# An antibody at the surface of Blc

A phenylalanine on a strand of the target, ringed by side chains from both antibody chains, was the landmark of this site. The target was the outer membrane lipoprotein Blc from Xanthomonadales, and the binder was an antibody Fv. All the structures and shifts in binding came from computation, not measurement.

Target sequence: MSRRLTRWRMLWLTLVFSCAQAAARLPPIPAVAQLDLPRFMGSWYLVGGIPTPFERHAWNAVQTYTLRDDGSILTTLTFHEKRADGPRRHTEAPATVRPGTGNAVWDVRVFGPFKSQYKVVWLRADYGAMLVARDARDYAWLFSRTPQVSAADRAHARQLLADAGYPLEHWRDIPHTARTGSHR

Starting design: VH: EVQLVESGGALVQPGRSLRLSCAASGFTISDYIMHWVRQAPGKGLEWVSGINGIDGSTGYADSVKGRFTISRDNAKNSLYLQVNSLRAEDTALYYCVKFIDYSIIFDDGSGYFDYWGQGTLVTVSS VL: DIVMTQFPLSLPVTPGEPASISCRSSQSLQDIGGKTYLDWYLQKPGQSPQLLIYLASKRASGVPDRFSGSGSGTDFTLKISRVEAEDVGVYYCMQSLGDITFGQGTRLEIK

Structure prediction before any mutation:
Amino acid sequence: MSRRLTRWRMLWLTLVFSCAQAAARLPPIPAVAQLDLPRFMGSWYLVGGIPTPFERHAWNAVQTYTLRDDGSILTTLTFHEKRADGPRRHTEAPATVRPGTGNAVWDVRVFGPFKSQYKVVWLRADYGAMLVARDARDYAWLFSRTPQVSAADRAHARQLLADAGYPLEHWRDIPHTARTGSHR
Amino acid sequence: EVQLVESGGALVQPGRSLRLSCAASGFTISDYIMHWVRQAPGKGLEWVSGINGIDGSTGYADSVKGRFTISRDNAKNSLYLQVNSLRAEDTALYYCVKFIDYSIIFDDGSGYFDYWGQGTLVTVSS
Amino acid sequence: DIVMTQFPLSLPVTPGEPASISCRSSQSLQDIGGKTYLDWYLQKPGQSPQLLIYLASKRASGVPDRFSGSGSGTDFTLKISRVEAEDVGVYYCMQSLGDITFGQGTRLEIK
Repeated sequence: MSRRLTRWRMLWLTLVFSCAQAAARLPPIPAVAQLDLPRFMGSWYLVGGIPTPFERHAWNAVQTYTLRDDGSILTTLTFHEKRADGPRRHTEAPATVRPGTGNAVWDVRVFGPFKSQYKVVWLRADYGAMLVARDARDYAWLFSRTPQVSAADRAHARQLLADAGYPLEHWRDIPHTARTGSHR
Repeated sequence: EVQLVESGGALVQPGRSLRLSCAASGFTISDYIMHWVRQAPGKGLEWVSGINGIDGSTGYADSVKGRFTISRDNAKNSLYLQVNSLRAEDTALYYCVKFIDYSIIFDDGSGYFDYWGQGTLVTVSS
Repeated sequence: DIVMTQFPLSLPVTPGEPASISCRSSQSLQDIGGKTYLDWYLQKPGQSPQLLIYLASKRASGVPDRFSGSGSGTDFTLKISRVEAEDVGVYYCMQSLGDITFGQGTRLEIK
């Protein structure tokens, strides 16, 4: 007959379910103080970040911002899925700029009452590269006017995310082919 | 094949609580906004709540704010609605729903589908 | 909340004839990005609702071309050019500009 070790097990493998530690709030990430919206518009290569499931396997991803007459911004993301010649995918959403944020914080419309925060947390002085983050520390996007960024810009963006409390294990560099789709 | 299967509806007295569940298959709920919509017997449709599976943000109809809590378990691909302090007017068939997503445009139109479950019946009666 | 009002609430039709259902919103459903967040659903007897029309005028996949949607701002119309027996059910308009709301429904019946 087996004996009596089971008494201790029944006491407390009912586990403290303290998964609640994962819900601790972090402070808001500081946005850049000011954006020149007309200068910020146009096309940006998505060159790295912590992508959402929709762009996680993206190739040749290009984000485009168009400022409309009513002050809204049309955001468009186009990419090829899984391979440079994979199926073309396209997302499109309007955004509104939050007043009093120096144009650096947008609400991107998703569906119904649901909006997605878009926060520019770094912008290179020449408007050649920038980093978008979220206070939730879930997703982030490194954008460049060219299909490549310097190792220094990439390292800077990753360090900003780490300092802000992002986990970086899901960082992905977004590949771009060396031709077609180049700006002139 | 996409399926949404609701469960947890029951006959209960006013003031009681239930937990409604929706098991999803054929797609990943964390990619989408998931919703609960209810329909009282012989009545129209009423949106109840939604959760963005990507970032966990939530929305509620005014009629249920403070009493209902939407949640999900991405590992189980499941959506939940905790319905507390139930009233007679909460009597309805509760649907788990994925509405069409306007922010995603596939060039071939293939991403423009909605999905509805069969519903689970909550009856609140003294 | 945005109030959605449908007319008529009951619509008896003869097979083969056209039908028209109106929906009015308490405010414009056009977003600042130019999209109009108005959808039409059909709930056939004993079934869950299914999408017919999205963004006011776009037919969902598999929806026959006898169904069309039109309108802008606050006034919207669903038209059926030639009613068939399988079109019986309750038609709902829905807005997704804000907290989602539905019209009261229009019951379409064959005379």

Antibody residues carry the label VH or VL and are numbered sequentially along each chain; unlabelled residues belong to Blc. That phenylalanine was F111, and around it stood VH I33, VH H35, VH F99, VH Y102, VL S96 and VL I100. Each mutant was built on the best design so far, which we'll call the template.

## The VH loops and the surroundings of F111

We began in CDR-H2 with VH I54L, and computed binding held about level. Isoleucine had rested against T52, F54 and Y139, with a backbone hydrogen bond to Y139. Leucine exchanged all that for contact with P53, suggesting some latitude in how this loop met the target. The template kept isoleucine.

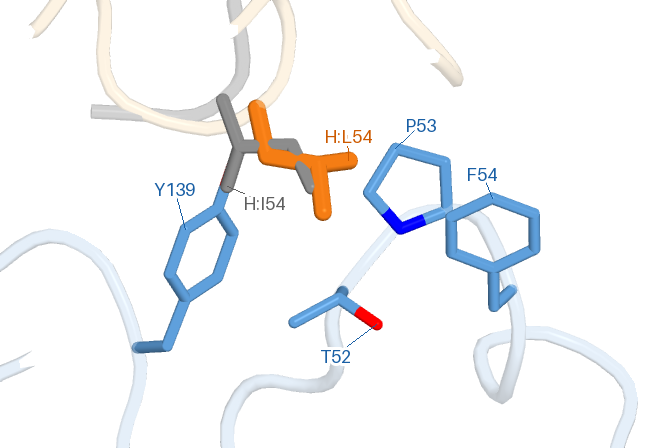
VH I54L beside T52, P53, F54 and Y139, with the old side chain gray, the new one orange and target residues blue. Here and below, any dashes link polar atoms that lie close in one sampled model; only those that persist from model to model count as bonds in the text.

With VH D107Y, in CDR-H3, predicted affinity decreased sharply. Aspartate had formed a salt bridge with R88, whereas tyrosine offered a backbone hydrogen bond to T91. The pose shifted, and VH contacts with F54 and V110 fell away. Losing the charge, adding a bulky ring, or both probably unsettled the loop.

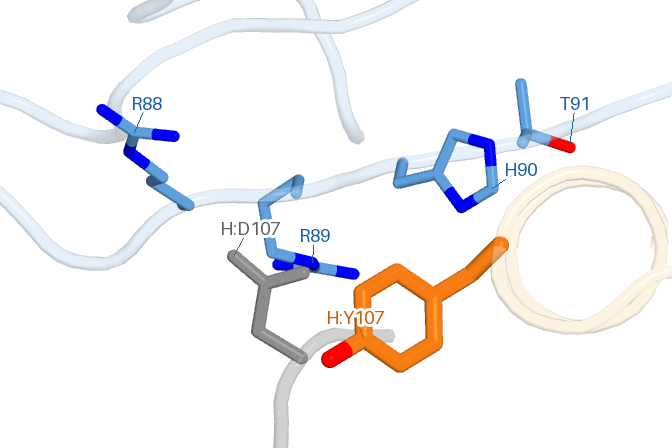
VH D107Y near R88, R89, H90 and T91, with the old binder laid onto the new pose.

At the base of the same loop, VH F99M came out behind in the prediction. Methionine still reached F111, but the binder moved, making some contacts and breaking others. A flexible chain may have supported the target's ring less well than another ring had.

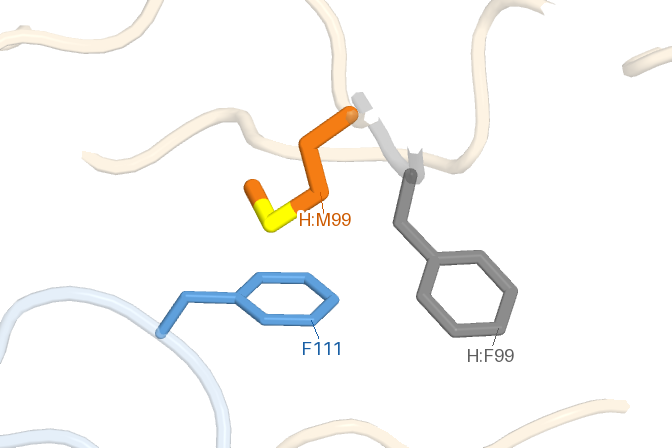
VH F99M and F111, with the old binder superimposed on the new pose.

VL Y37F, in CDR-L1, was predicted to be harmless, though it was not adopted. Either ring lay against R109, so the tyrosine hydroxyl seemed dispensable.

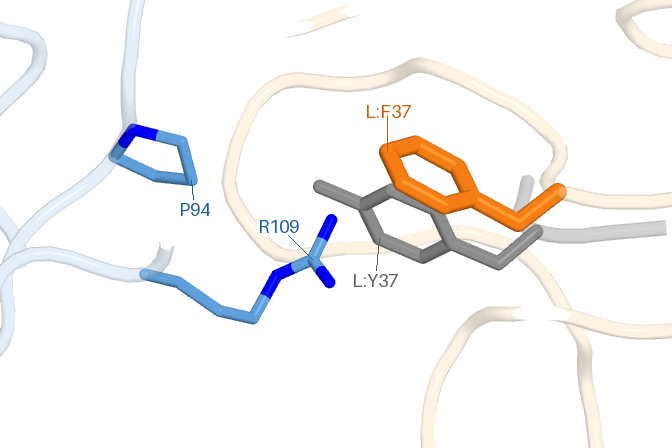
VL Y37F alongside P94 and R109.

Back in CDR-H2, VH N52S sent computed binding down. Asparagine and serine both merely grazed F114, and the contacts left the loss unexplained.

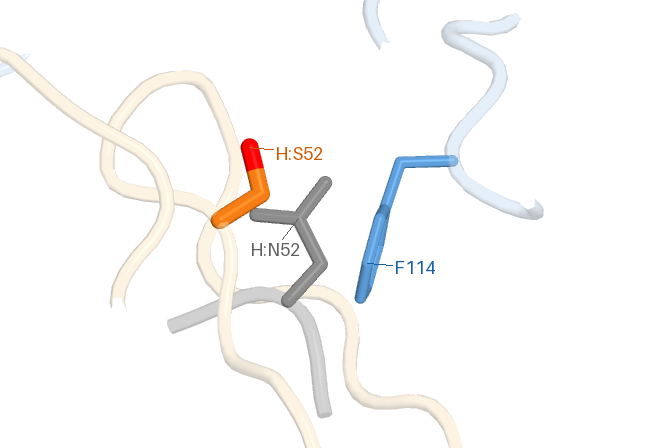
VH N52S next to F114.

## Along the R88 strand and toward F54

The CDR-H3 replacement VH S103N left predicted affinity about where it was. Asparagine preserved the main-chain hydrogen bond with E92, leaned on E92 and A93, and added a hydrogen bond to the backbone of R109. Meanwhile VH D31 and VH I54 let go of F54, perhaps offsetting the gains. Serine stayed.

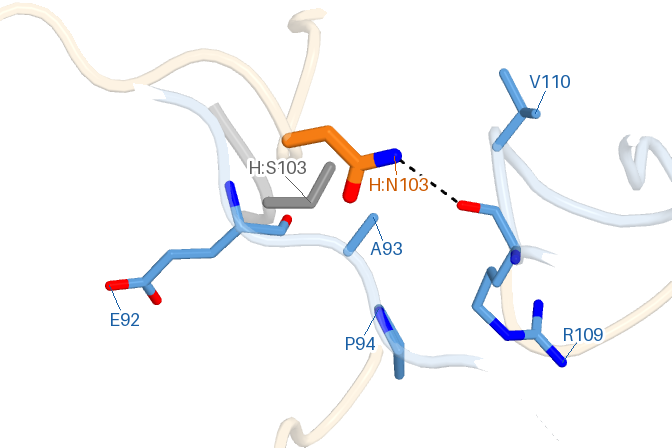
VH S103N among E92, A93, P94, R109 and V110.

VH D107E finished level with the template in the prediction. Glutamate retained the salt bridge to R88, lay along that residue and bonded to its backbone. Set beside the tyrosine mutant, this suggested that negative charge mattered here more than exact length. The template was unchanged.

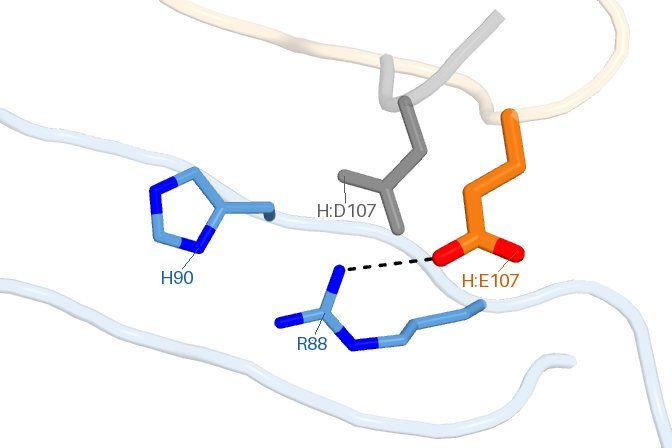
VH D107E with R88 and H90.

The pair VH D31N/N52Y, spanning CDR-H1 and CDR-H2, made little difference to computed binding. VH N31 only brushed P53 and F54, where aspartate had sat against F54, while VH Y52 extended to V110 from a position that had hardly met the target. The replacements might have been individually neutral or might have cancelled; neither was kept.

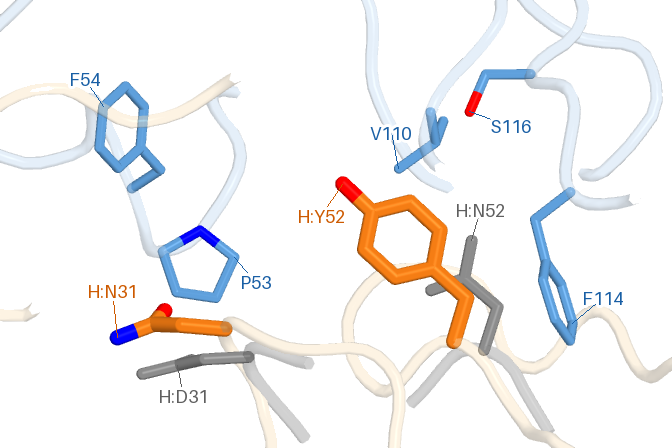
VH D31N/N52Y amid P53, F54, V110, F114 and S116.

Combining VH F106Y in CDR-H3 with VL D99V in CDR-L3 increased predicted affinity. Tyrosine lay against R89 just as phenylalanine had. Valine settled onto P113, which aspartate had scarcely reached, although some contacts with F54 and T96 disappeared elsewhere. A nonpolar side chain plausibly suited the proline ring better than a carboxylate, but neither replacement was tried alone, so neither could claim the credit. Both entered the template.

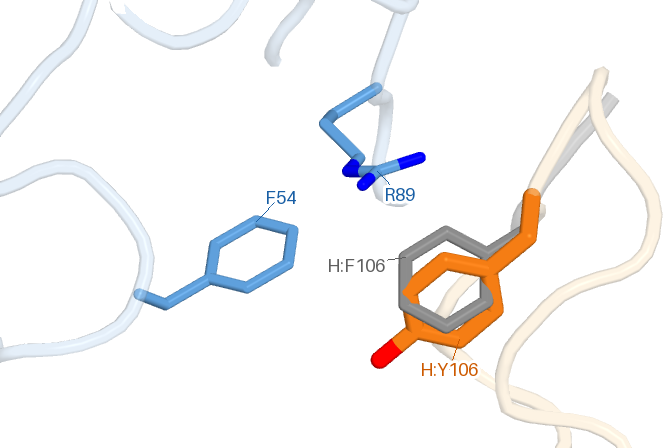
VH F106Y near F54 and R89.

Enlarging that new ring with VH Y106W was predicted to be neutral. Tryptophan held on to R89 and also reached F54, while VH Y102 lost touch with F111. The position appeared to accept several aromatics, and tyrosine remained.

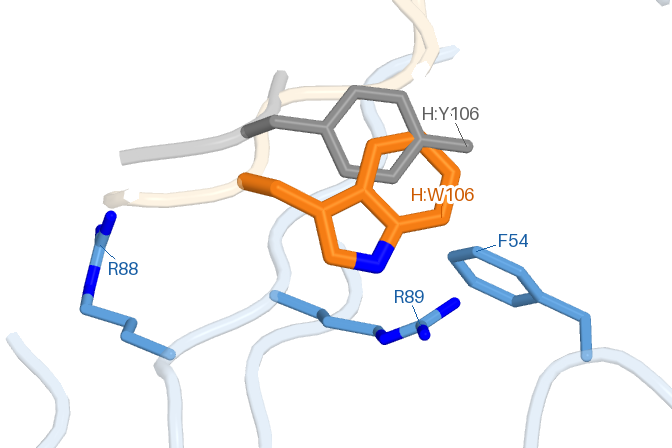
VH Y106W with F54, R88 and R89.

## F111 and the L74 patch

VH F99I made the antibody less likely to bind, by the model. Isoleucine still met F111, so the contacts alone gave no reason. But two different hydrophobic substitutes had now fallen short, hinting that the size or flat aromatic face of phenylalanine was what counted.

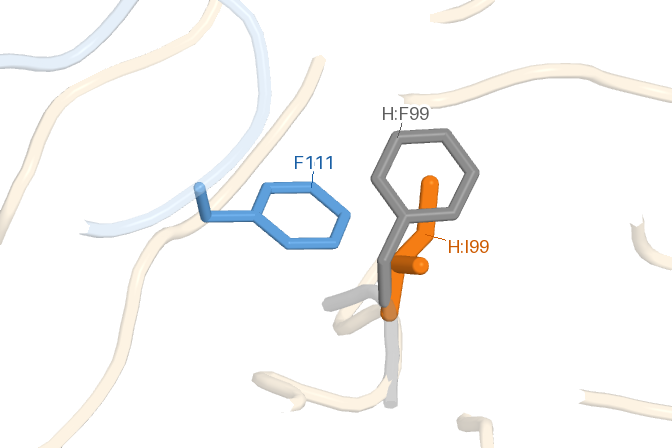
VH F99I beside F111.

Computed binding went up with VL G33T, in CDR-L1. Glycine, having no side chain, had only skimmed R68 and L74; threonine nestled against L74, E92 and A93. Next door, VL I32 traded contact with S72 for R68 and L74, and the framework residue VH W47 picked up F114. The small branched side chain probably filled spare room against the target's strands. This mutant became the template.

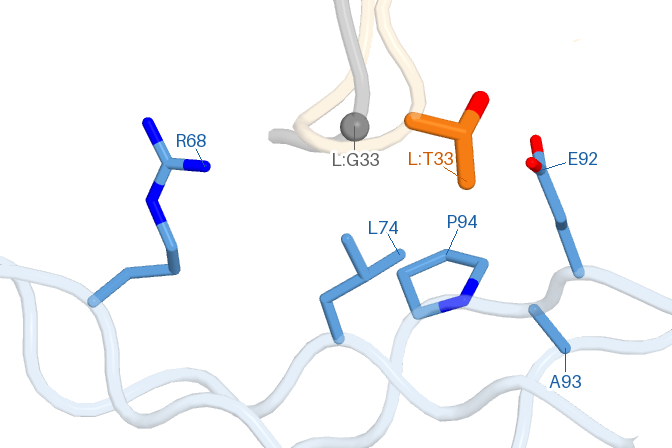
VL G33T among R68, L74, E92, A93 and P94.

## Around R134 and R109

In CDR-H2, VH D55Y/G59D came out neither ahead nor behind in the prediction. Tyrosine gave up the aspartate's salt bridge to R134 but spread across T52, S116, R134 and Y139. VH D59 pressed against P113 and F114, where glycine had made only glancing contact with F114. The broader contact may have compensated for the missing charge pair, and the template stood.

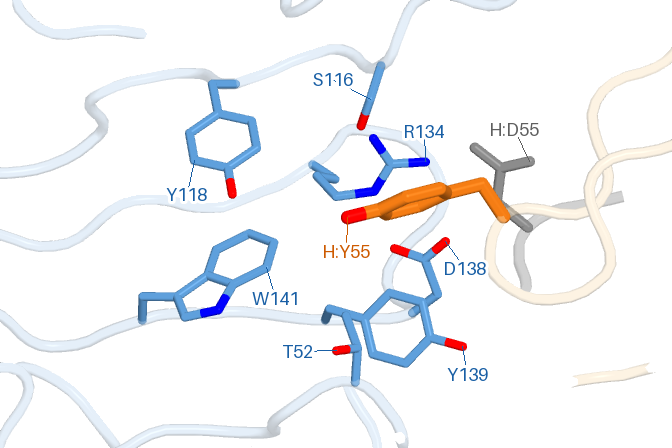
VH D55Y with target residues including T52, S116, R134 and Y139.

VH D55G together with VL S96D, in CDR-L3, was predicted to be very harmful. Glycine abandoned the R134 salt bridge, and neighbouring VH I54 lost its contact with T52 and its hydrogen bond to Y139. VL D96 kept serine's contacts with F111 and G112 and even gained a salt bridge and a backbone hydrogen bond to R109. A loosened CDR-H2, a charge crowded against F111, or both could have outweighed those gains.

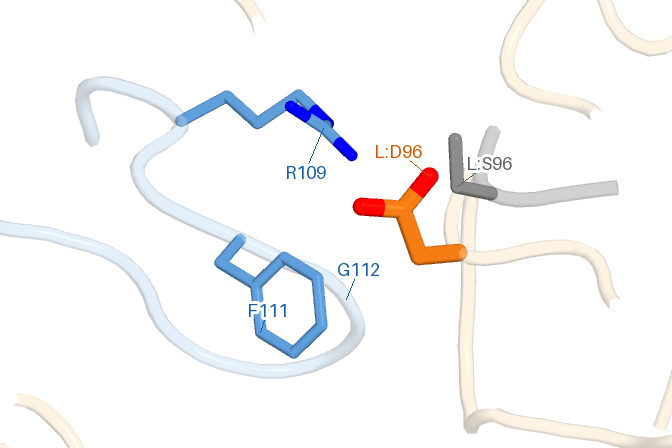
VL S96D beside R109, F111 and G112.

Predicted affinity decreased with VL Y37Q. In this template the tyrosine made only faint contact with R109, and glutamine had no lasting contact at all. Since phenylalanine had been tolerated earlier, the ring may have helped to shape CDR-L1 or brace its neighbours.

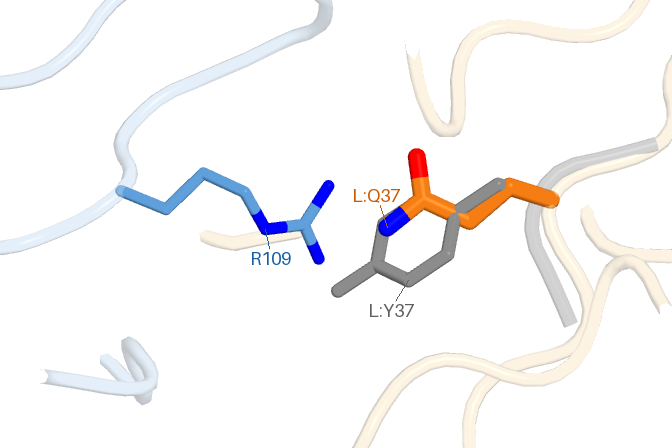
VL Y37Q and R109.

When VH D55N was paired with VL I100D, in CDR-L3, computed binding went down steeply. Asparagine swapped the R134 salt bridge for a hydrogen bond to S116, and aspartate lost the hold that isoleucine had on F111. Putting a charge into that hydrophobic lining was a plausible cause, though its cost could not be separated from that of the broken salt bridge.

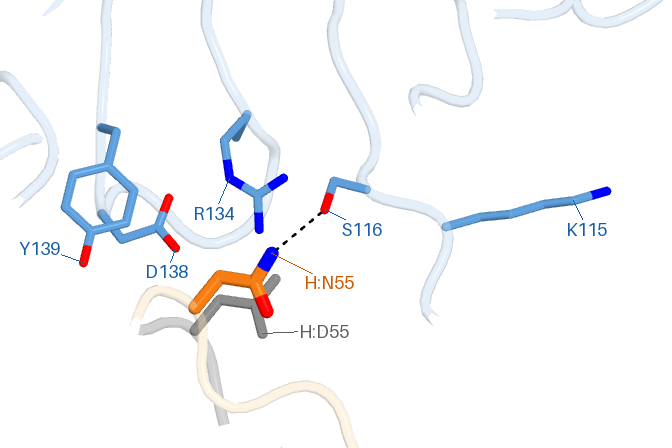
VH D55N near K115, S116, R134, D138 and Y139.

## The interface as a whole

The best design carried VH F106Y and VL G33T/D99V. It came out far ahead of the start in the prediction, with a confidently modelled interface.

Final design: VH: EVQLVESGGALVQPGRSLRLSCAASGFTISDYIMHWVRQAPGKGLEWVSGINGIDGSTGYADSVKGRFTISRDNAKNSLYLQVNSLRAEDTALYYCVKFIDYSIIYDDGSGYFDYWGQGTLVTVSS VL: DIVMTQFPLSLPVTPGEPASISCRSSQSLQDITGKTYLDWYLQKPGQSPQLLIYLASKRASGVPDRFSGSGSGTDFTLKISRVEAEDVGVYYCMQSLGVITFGQGTRLEIK

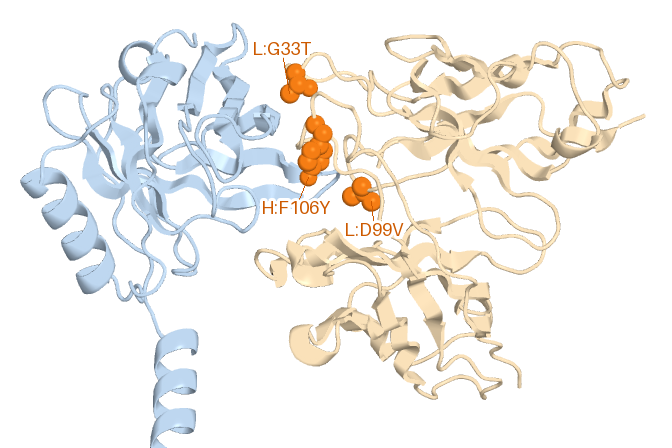
The whole final complex, with Blc pale blue, the antibody pale orange and side chains that differ from the start as orange spheres.

So what did Blc want from a binder? The predictions favored a largely hydrophobic enclosure for F111, built from VH I33, VH H35, VH F99, VL S96 and VL I100, with phenylalanine preferred at VH 99. Beside it, VH I33 and VH W47 covered F114.

Along the R88 strand, they favored an acid of either length at VH 107, while VH S103 and VH I105 paired backbone to backbone with E92 and H90. A small branched side chain at VL 33, facing L74, gave the only predicted gain traceable to a single replacement. An aromatic at VH 106 against R89 and a nonpolar residue at VL 99 against P113 did well together, as tyrosine and valine. Further salt bridges joined VH D55 to R134, VL D31 to R109 and VL K35 to E92.

The predictions argued against giving up the rings at VH 99 and VL 37, against serine at VH 52, and against tyrosine at VH 107. They also disfavored combining an acid beside F111 with loss of the R134 salt bridge. Extra contacts alone were a poor guide, since several mutants gained them with no increase in predicted affinity.